# An antibody Fv against an AlpA-family regulator

An arginine on one strand of the target lies between the antibody's heavy and light chains, touched by both. The target is an AlpA-family transcriptional regulator from Lentibacter algarum, possibly a single domain of it.

Target sequence: MSKITYIALDKVLNRVDGSKSTIYAKMGEGLFPSSIKIGDRRVVWIEHEIDAMTRAYLSCPSQEELKAIVKTLETKRLEVEVSDVR

Starting Fv: VH: QVQLVQSGAEVRKPGASVTVSCKTSGYTFIYYSMVWVRQAPGQGLEWMGVIDPINGNAYFAQKFKGRVTLTRDTSTSTVFMELSSLRSDDTAIYYCARFPIIDSTTENPDDGAFWGQGTLVTVSS VL: DIVMTQSPLSLPVTPGEAASISCRSSQSLLDDDGYTYLDWYLQKPGQSPQLLIYLASNRATGVPHRFSGSGSGTEFTLKISRVEAEDVGVYYCMQSLLTSTFGQGTKVEIK

The predicted pose of the binder on its target:
Amino acid sequence: MSKITYIALDKVLNRVDGSKSTIYAKMGEGLFPSSIKIGDRRVVWIEHEIDAMTRAYLSCPSQEELKAIVKTLETKRLEVEVSDVR
Amino acid sequence: QVQLVQSGAEVRKPGASVTVSCKTSGYTFIYYSMVWVRQAPGQGLEWMGVIDPINGNAYFAQKFKGRVTLTRDTSTSTVFMELSSLRSDDTAIYYCARFPIIDSTTENPDDGAFWGQGTLVTVSS
Amino acid sequence: DIVMTQSPLSLPVTPGEAASISCRSSQSLLDDDGYTYLDWYLQKPGQSPQLLIYLASNRATGVPHRFSGSGSGTEFTLKISRVEAEDVGVYYCMQSLLTSTFGQGTKVEIK
């Protein structure tokens, strides 16, 4: 039913028009959704979280607003399994 | 240029704990996970666990759950592996390793796998 | 856990001969991204392991062309077209599709 789509860094950078170093700095500050490690070698992001960030940027949000959005997105990761089980 | 430098050899008694450090240089610490692997004398390689340096999340092989802790210090680019409740069969060389990753911007996945020099931990009574 | 099984476990060779090492996984290592997550490592005596082949068939930087990897799905082969004295050591296959697991190792030695 509901599908989580993972995207790699190149697609993240294209959508948010950023650099690898900027994205990683923002993740460390809580200003961007954290990547997901799959196994020892793959680093991906959740597509709908990235899309949520692109929408948020349209409103020129403050750092505190971004941190709140990111916290909400990451908290919902824990809830997705329950709501997406079919 | 990429270097993983581990702390020195340790001797412990059964029931004690040990911490091995792995200090990294020559690359961006938070871009890569850090893997821990051990090798008992005359034996093969055994994966122990992995830590994501961005958030400190760690994942472990089932046989080590409850006994191994992985932490990191991003300000010093260092990872720490603590193994508790030591037994004589924990005598081994312990390695930290940074494996190549696939993130679509790492266009050359052979930008290397890098291993520390190994830390001998001897557990004897 | 994905079980990796190597054969042979010991491989004495004469310098100049070809050598072949097999590795089998308990499940396919091909992911939806099109990559096959199988690597080969060499651990020379007294050294840390070093990467030879990544993603089934790609030689790591600096690895001589006499080393080649092949295979798909669950069955993989490392070939050394002409073994040299410096090639002695233990060869490991490793899967990295999930949390990594190693094969048992194949000890290559000059006879």

All structures and effects on binding here are judgments of a prediction model, not measurements. Numbering is sequential along each chain; H: and L: mark heavy- and light-chain residues, and target residues have no prefix.

The central arginine is Arg41. Ahead of it, Gly39 and Asp40 lie in a loop; after it, Arg42 faces the light chain and Val43 pairs with the CDR-H3 backbone. Helices bearing Asp10, Lys20 and Tyr24 flank the site. Each candidate is built on and compared with the reference, the best design so far.

## The heavy-chain loops

The first candidate combines H:S33Q and H:S104M. H:Ser33 in CDR-H1 only grazes Lys37 and Asp40, while H:Ser104 in CDR-H3 hydrogen-bonds to Asp10 and its backbone. By the model, binding is about as likely as before. The glutamine reaches Lys37 and bonds to the Gly39 backbone, and the methionine trades the serine's bonds for packing against Ala8 and Asp10. Gains and losses may cancel.

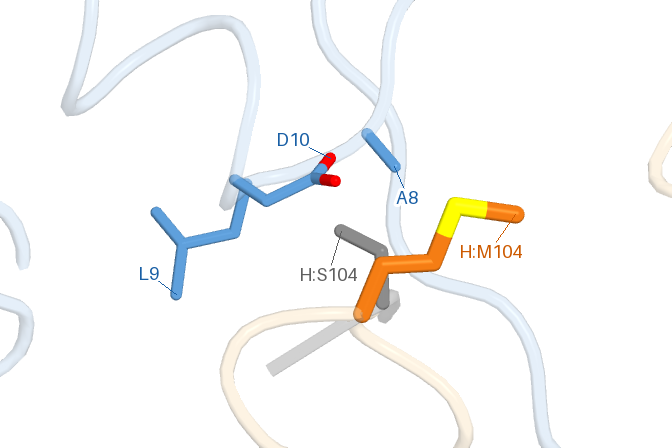
H:S104M beside Ala8, Leu9 and Asp10, with the old side chain gray, the new one orange and target residues blue. Only one of the repeated predictions is pictured each time, with dashes for its possible hydrogen bonds; the discussion ignores those that don't recur across predictions.

H:Y31F removes the hydroxyl from a CDR-H1 ring resting on Lys20 and Tyr24. The model finds the candidate no more or less likely to bind. Phenylalanine keeps both contacts and adds Ser21, suggesting that the hydroxyl is dispensable.

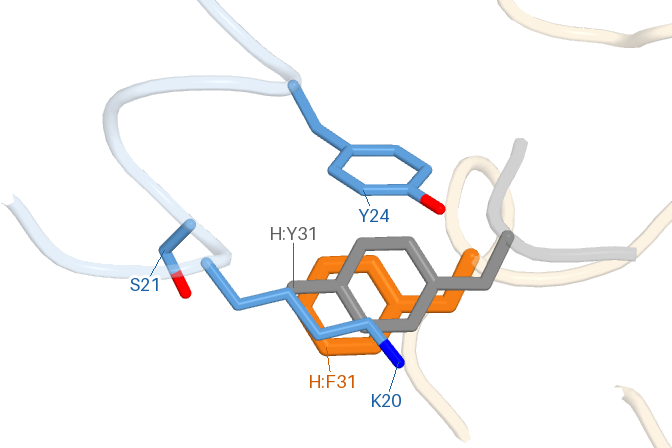
H:Y31F with Lys20, Ser21 and Tyr24.

H:I101W enlarges a CDR-H3 residue that lies against Arg41 and Val43. The predicted likelihood of binding holds steady. The indole also covers Lys37, Asp40 and Arg42, and the light chain gains contacts with both arginines, but the backbone of L:Ser100 loses its bond to Asp40. Wider coverage alone brings no evident advantage.

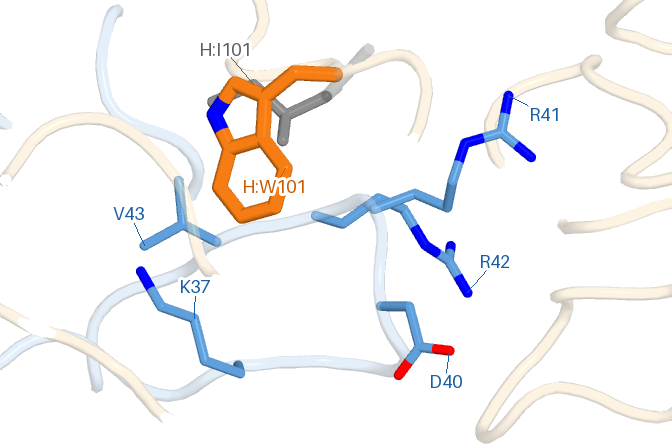
H:I101W among Lys37, Asp40, Arg41, Arg42 and Val43.

In CDR-H2, H:D52P replaces a salt-bridge partner of Lys37, and H:I54V shortens a side chain touching Tyr24 and Met27. This candidate is less likely to bind, by the model, and has no dependable pose. The lost charge, proline's backbone constraint or reduced hydrophobic reach could each be responsible.

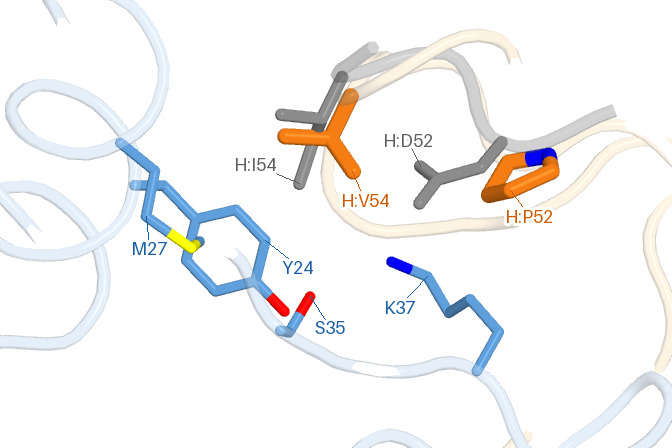
H:D52P and H:I54V laid onto the earlier pose, near Tyr24, Met27, Ser35 and Lys37.

## Around Arg41 and Asp10

H:F99R replaces a ring lying against Asp40 and Arg41, while L:D39E lengthens an acid paired with Arg41. The model rates binding about equally likely. Glutamate keeps the salt bridge, and the new arginine forms one with Asp40 but sits near the like charge of Arg41; H:Asp52 also loses its bridge to Lys37. Attraction and repulsion plausibly offset each other.

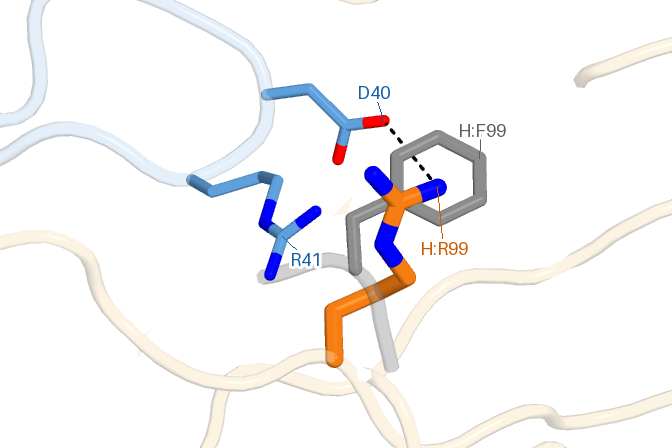
H:F99R next to Asp40 and Arg41.

L:S96G removes a small CDR-L3 side chain that contacts Arg41. The modelled chance of binding hardly moves. Glycine only brushes the arginine, so the serine's contact seems to contribute little in this setting.

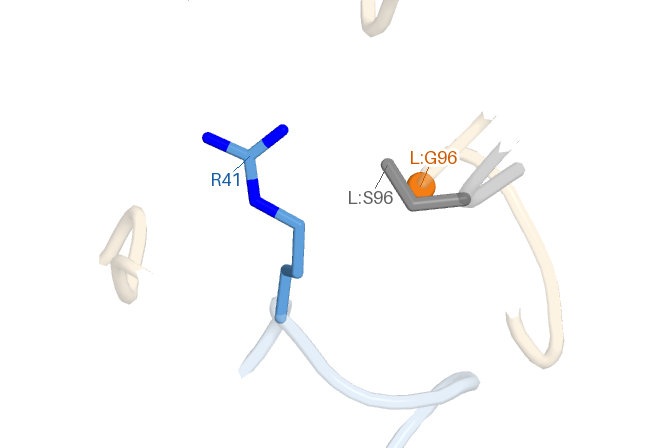
L:S96G beside Arg41.

H:S104L returns to the serine bonded to Asp10. Binding comes out about as likely as for the reference, by the model. Like methionine, leucine leans on Ala8 and Asp10, suggesting that the serine's hydrogen bonds are replaceable.

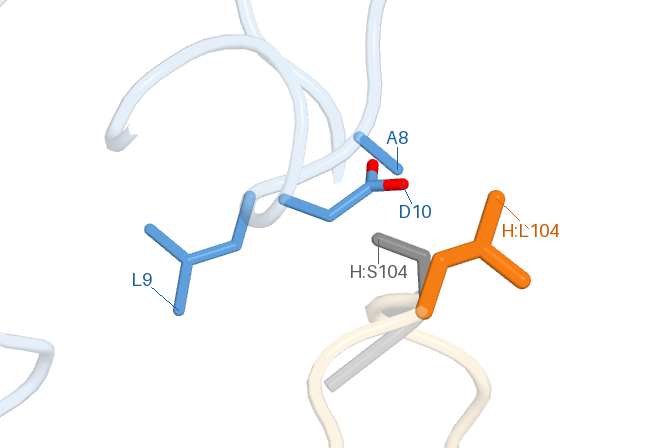
H:S104L with Ala8, Leu9 and Asp10.

## The Gly39–Asp40 loop

L:L98V shortens a CDR-L3 residue in marginal contact with Gly39 and Asp40. The model sees no appreciable change in the likelihood of binding. Valine's backbone bonds to that of Gly39 while the L:Ser100 backbone releases Asp40, apparently an even exchange.

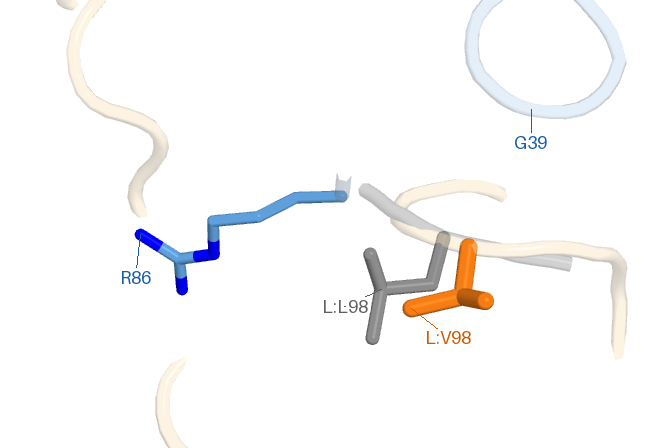
L:L98V with Gly39 and Arg86.

H:V35I adds a carbon to a side chain that abuts Asp40. The candidate is, by the model, as likely to bind as before. Isoleucine makes the same contact, and extra hydrocarbon presumably offers a carboxylate little. The starting design is still the reference.

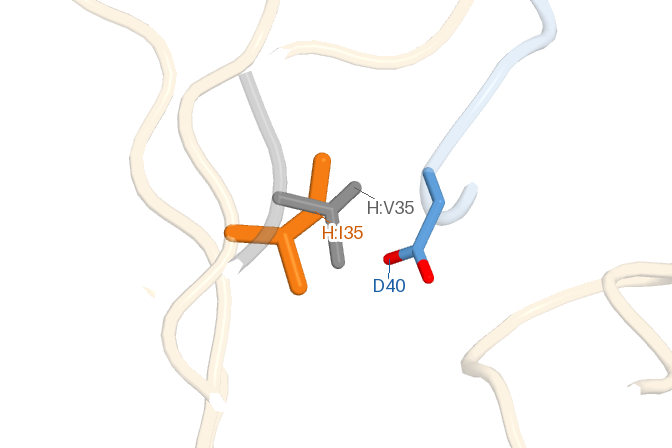
H:V35I against Asp40.

## CDR-H3 and the light chain along the strand

The next candidate pairs H:I101W, at the isoleucine touching Arg41 and Val43, with H:S104G, at the serine bonded to Asp10. It is far more likely to bind, by the model, and becomes the reference. Tryptophan again spreads from Lys37 to Val43, while glycine scarcely meets Ala8 and Asp10. H:Ser33 now bonds to the Gly39 backbone and joins H:Val50 against Asp40, although H:Thr105 leaves Asp10.

Tryptophan alone made no difference, so glycine matters, either by itself or in partnership. Its backbone freedom may let the loop seat the large ring better, but it is never tested alone.

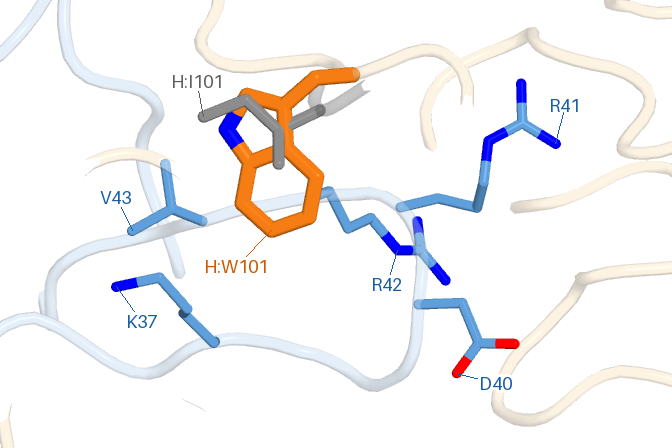
H:I101W with Lys37, Asp40, Arg41, Arg42 and Val43.

L:S96G recurs on this background, where the serine both touches and hydrogen-bonds to Arg41. The model judges the candidate more likely to bind, and it becomes the reference, keeping both CDR-H3 substitutions. Glycine again has little contact with Arg41, so the contacts do not explain the gain. The same substitution was neutral earlier; perhaps extra room helps only once CDR-H3 has changed.

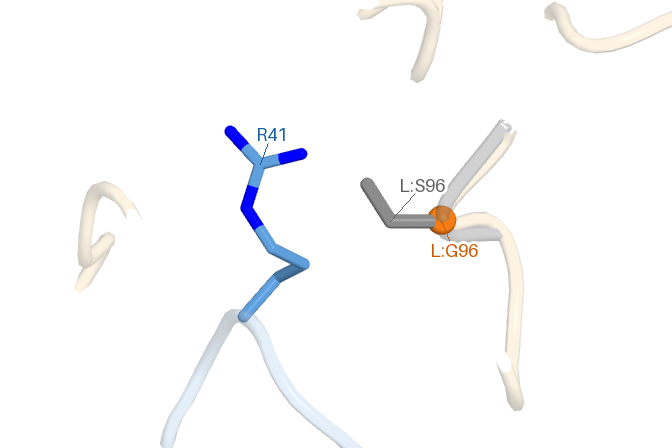
L:S96G near Arg41.

H:P100L and H:E107D both alter CDR-H3. The proline presses against Arg41 and bonds to it through its backbone, whereas the glutamate has no consistent target contact. Binding becomes far less likely, by the model, and no reliable pose emerges. Losing proline's rigidity is a plausible cause, though this pair cannot establish it.

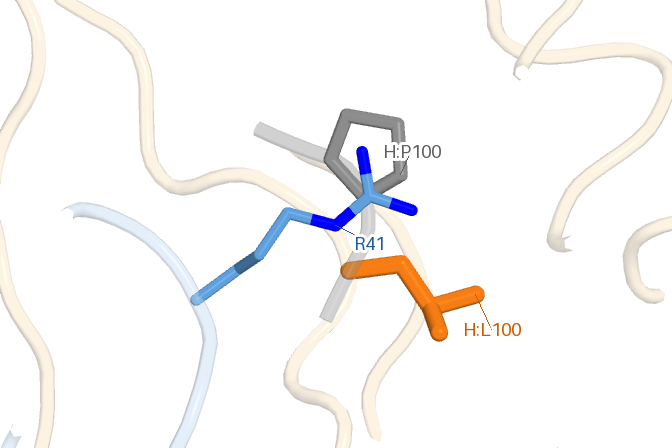
H:P100L beside Arg41.

H:P100L next accompanies L:Y37D, which replaces a CDR-L1 tyrosine that lies against both arginines and hydrogen-bonds to Arg42. The model considers this candidate much less likely to bind. Leucine and aspartate hardly reach their former partners, H:Trp101 and H:Asp103 form bonds to Tyr24, and CDR-H1 loses contacts. The interface appears to shift as Arg41 loses support from both chains.

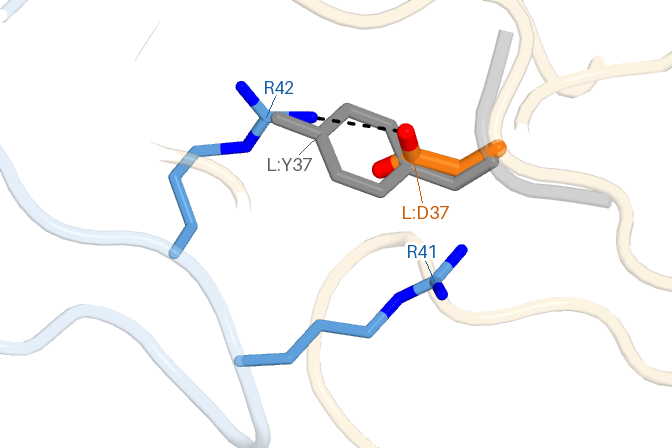
L:Y37D with Arg41 and Arg42, the old binder laid onto the new pose.

L:Y37D then joins H:D110N, changing the same tyrosine over the arginines and an aspartate with no lasting target contact. The predicted likelihood of binding falls sharply. Asn110 of the heavy chain also stays clear of the target, L:Asp37 merely skims Arg41, and H:Pro100 loses its hold on that residue. An acid might seem to suit arginines, but is probably too short to replace the ring. An indirect effect of H:D110N remains possible.

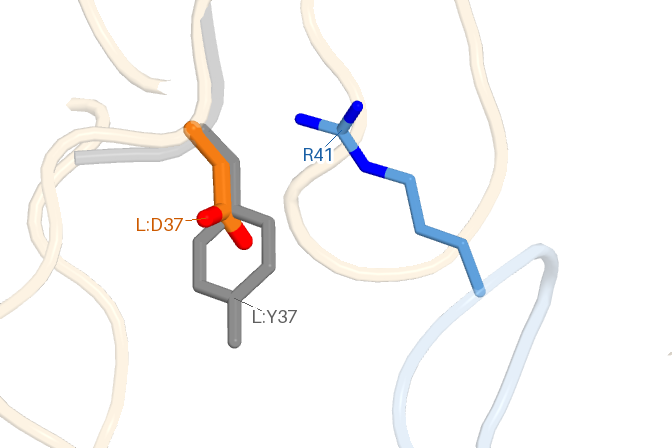
L:Y37D near Arg41, the old binder laid onto the new pose.

Another candidate combines H:P100L, at the proline against Arg41, with L:T99N, at a CDR-L3 threonine lacking stable target contact. It is far less likely to bind, by the model. Asparagine grazes Gly39 and Asp40. Leucine keeps the backbone bond to Arg41 but not the packing, and H:Ser33 loses Gly39 and Asp40, so that bond alone seems insufficient.

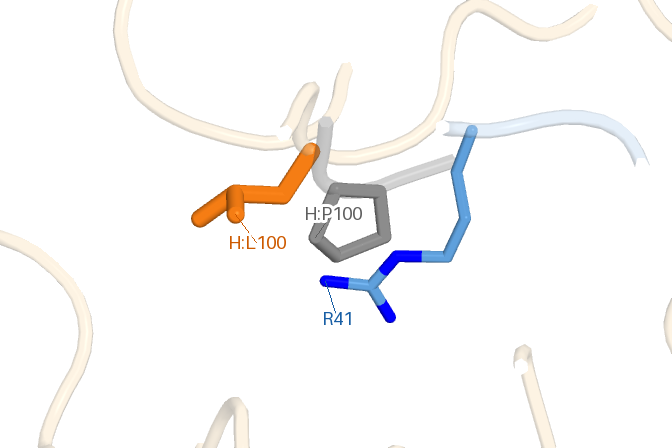
H:P100L next to Arg41.

H:P100L by itself tests the proline's packing and backbone bond to Arg41. By the model, the chance of binding drops steeply. Leucine makes only glancing contact, and H:Ile30 and H:Ser33 lose interactions with Tyr24, Lys37 and Gly39. This substitution could therefore account for the losses in every pair containing it. Proline probably holds CDR-H3 in a shape that fits Arg41 and keeps neighbouring loops in place.

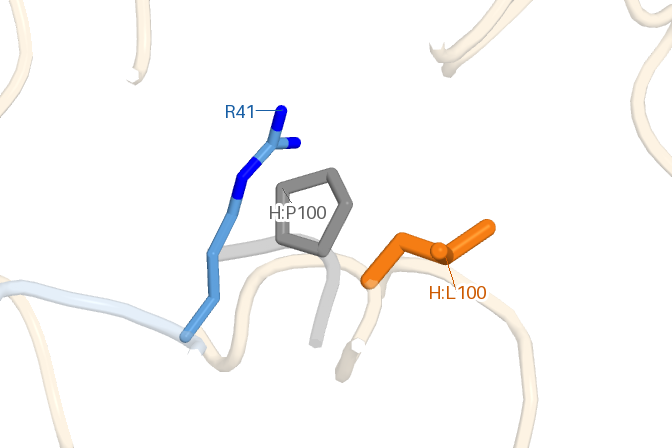
H:P100L alone, shown with Arg41.

## The whole interface

The best design carries H:I101W, H:S104G and L:S96G. The model finds it far more likely to bind than the starting Fv, with moderate confidence in its interface.

Final Fv: VH: QVQLVQSGAEVRKPGASVTVSCKTSGYTFIYYSMVWVRQAPGQGLEWMGVIDPINGNAYFAQKFKGRVTLTRDTSTSTVFMELSSLRSDDTAIYYCARFPWIDGTTENPDDGAFWGQGTLVTVSS VL: DIVMTQSPLSLPVTPGEAASISCRSSQSLLDDDGYTYLDWYLQKPGQSPQLLIYLASNRATGVPHRFSGSGSGTEFTLKISRVEAEDVGVYYCMQGLLTSTFGQGTKVEIK

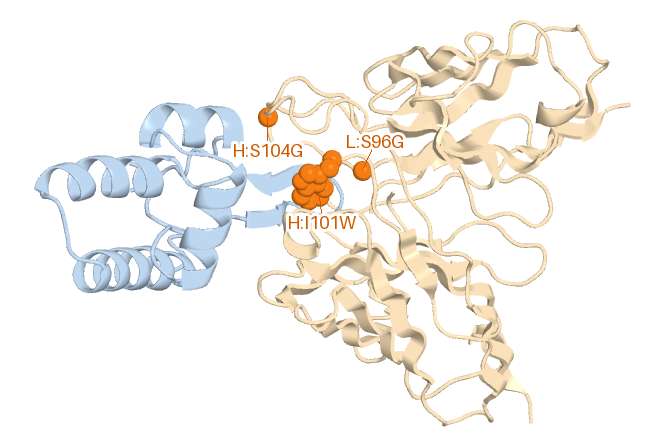
The final complex, with the target pale blue, the binder pale orange and side chains that differ from the start as orange spheres.

The predictions favor a binder built around the stretch from Lys37 to Val43. They prefer proline at H:100 against Arg41, a broad tryptophan at H:101 combined with glycine at H:104, and, in that setting, glycine at L:96. The retained contacts include backbone pairing through H:Ile102 and H:Asp103, hydrogen bonds to Asp40 from H:Trp47 and L:Ser100, and nonpolar packing on Tyr24. Acids meet the basic residues: L:Asp39 at Arg41, L:Asp31 and L:Asp33 at Arg42, H:Asp52 at Lys37 and H:Asp103 at Lys20.

The predictions argue most clearly against leucine at H:100. They also disfavor aspartate in place of the L:Tyr37 ring, and H:D52P with H:I54V, though these appear only in pairs. Conservative changes at H:31, H:35 and L:98, or hydrophobic bulk at H:104, offer no predicted gain on the starting design.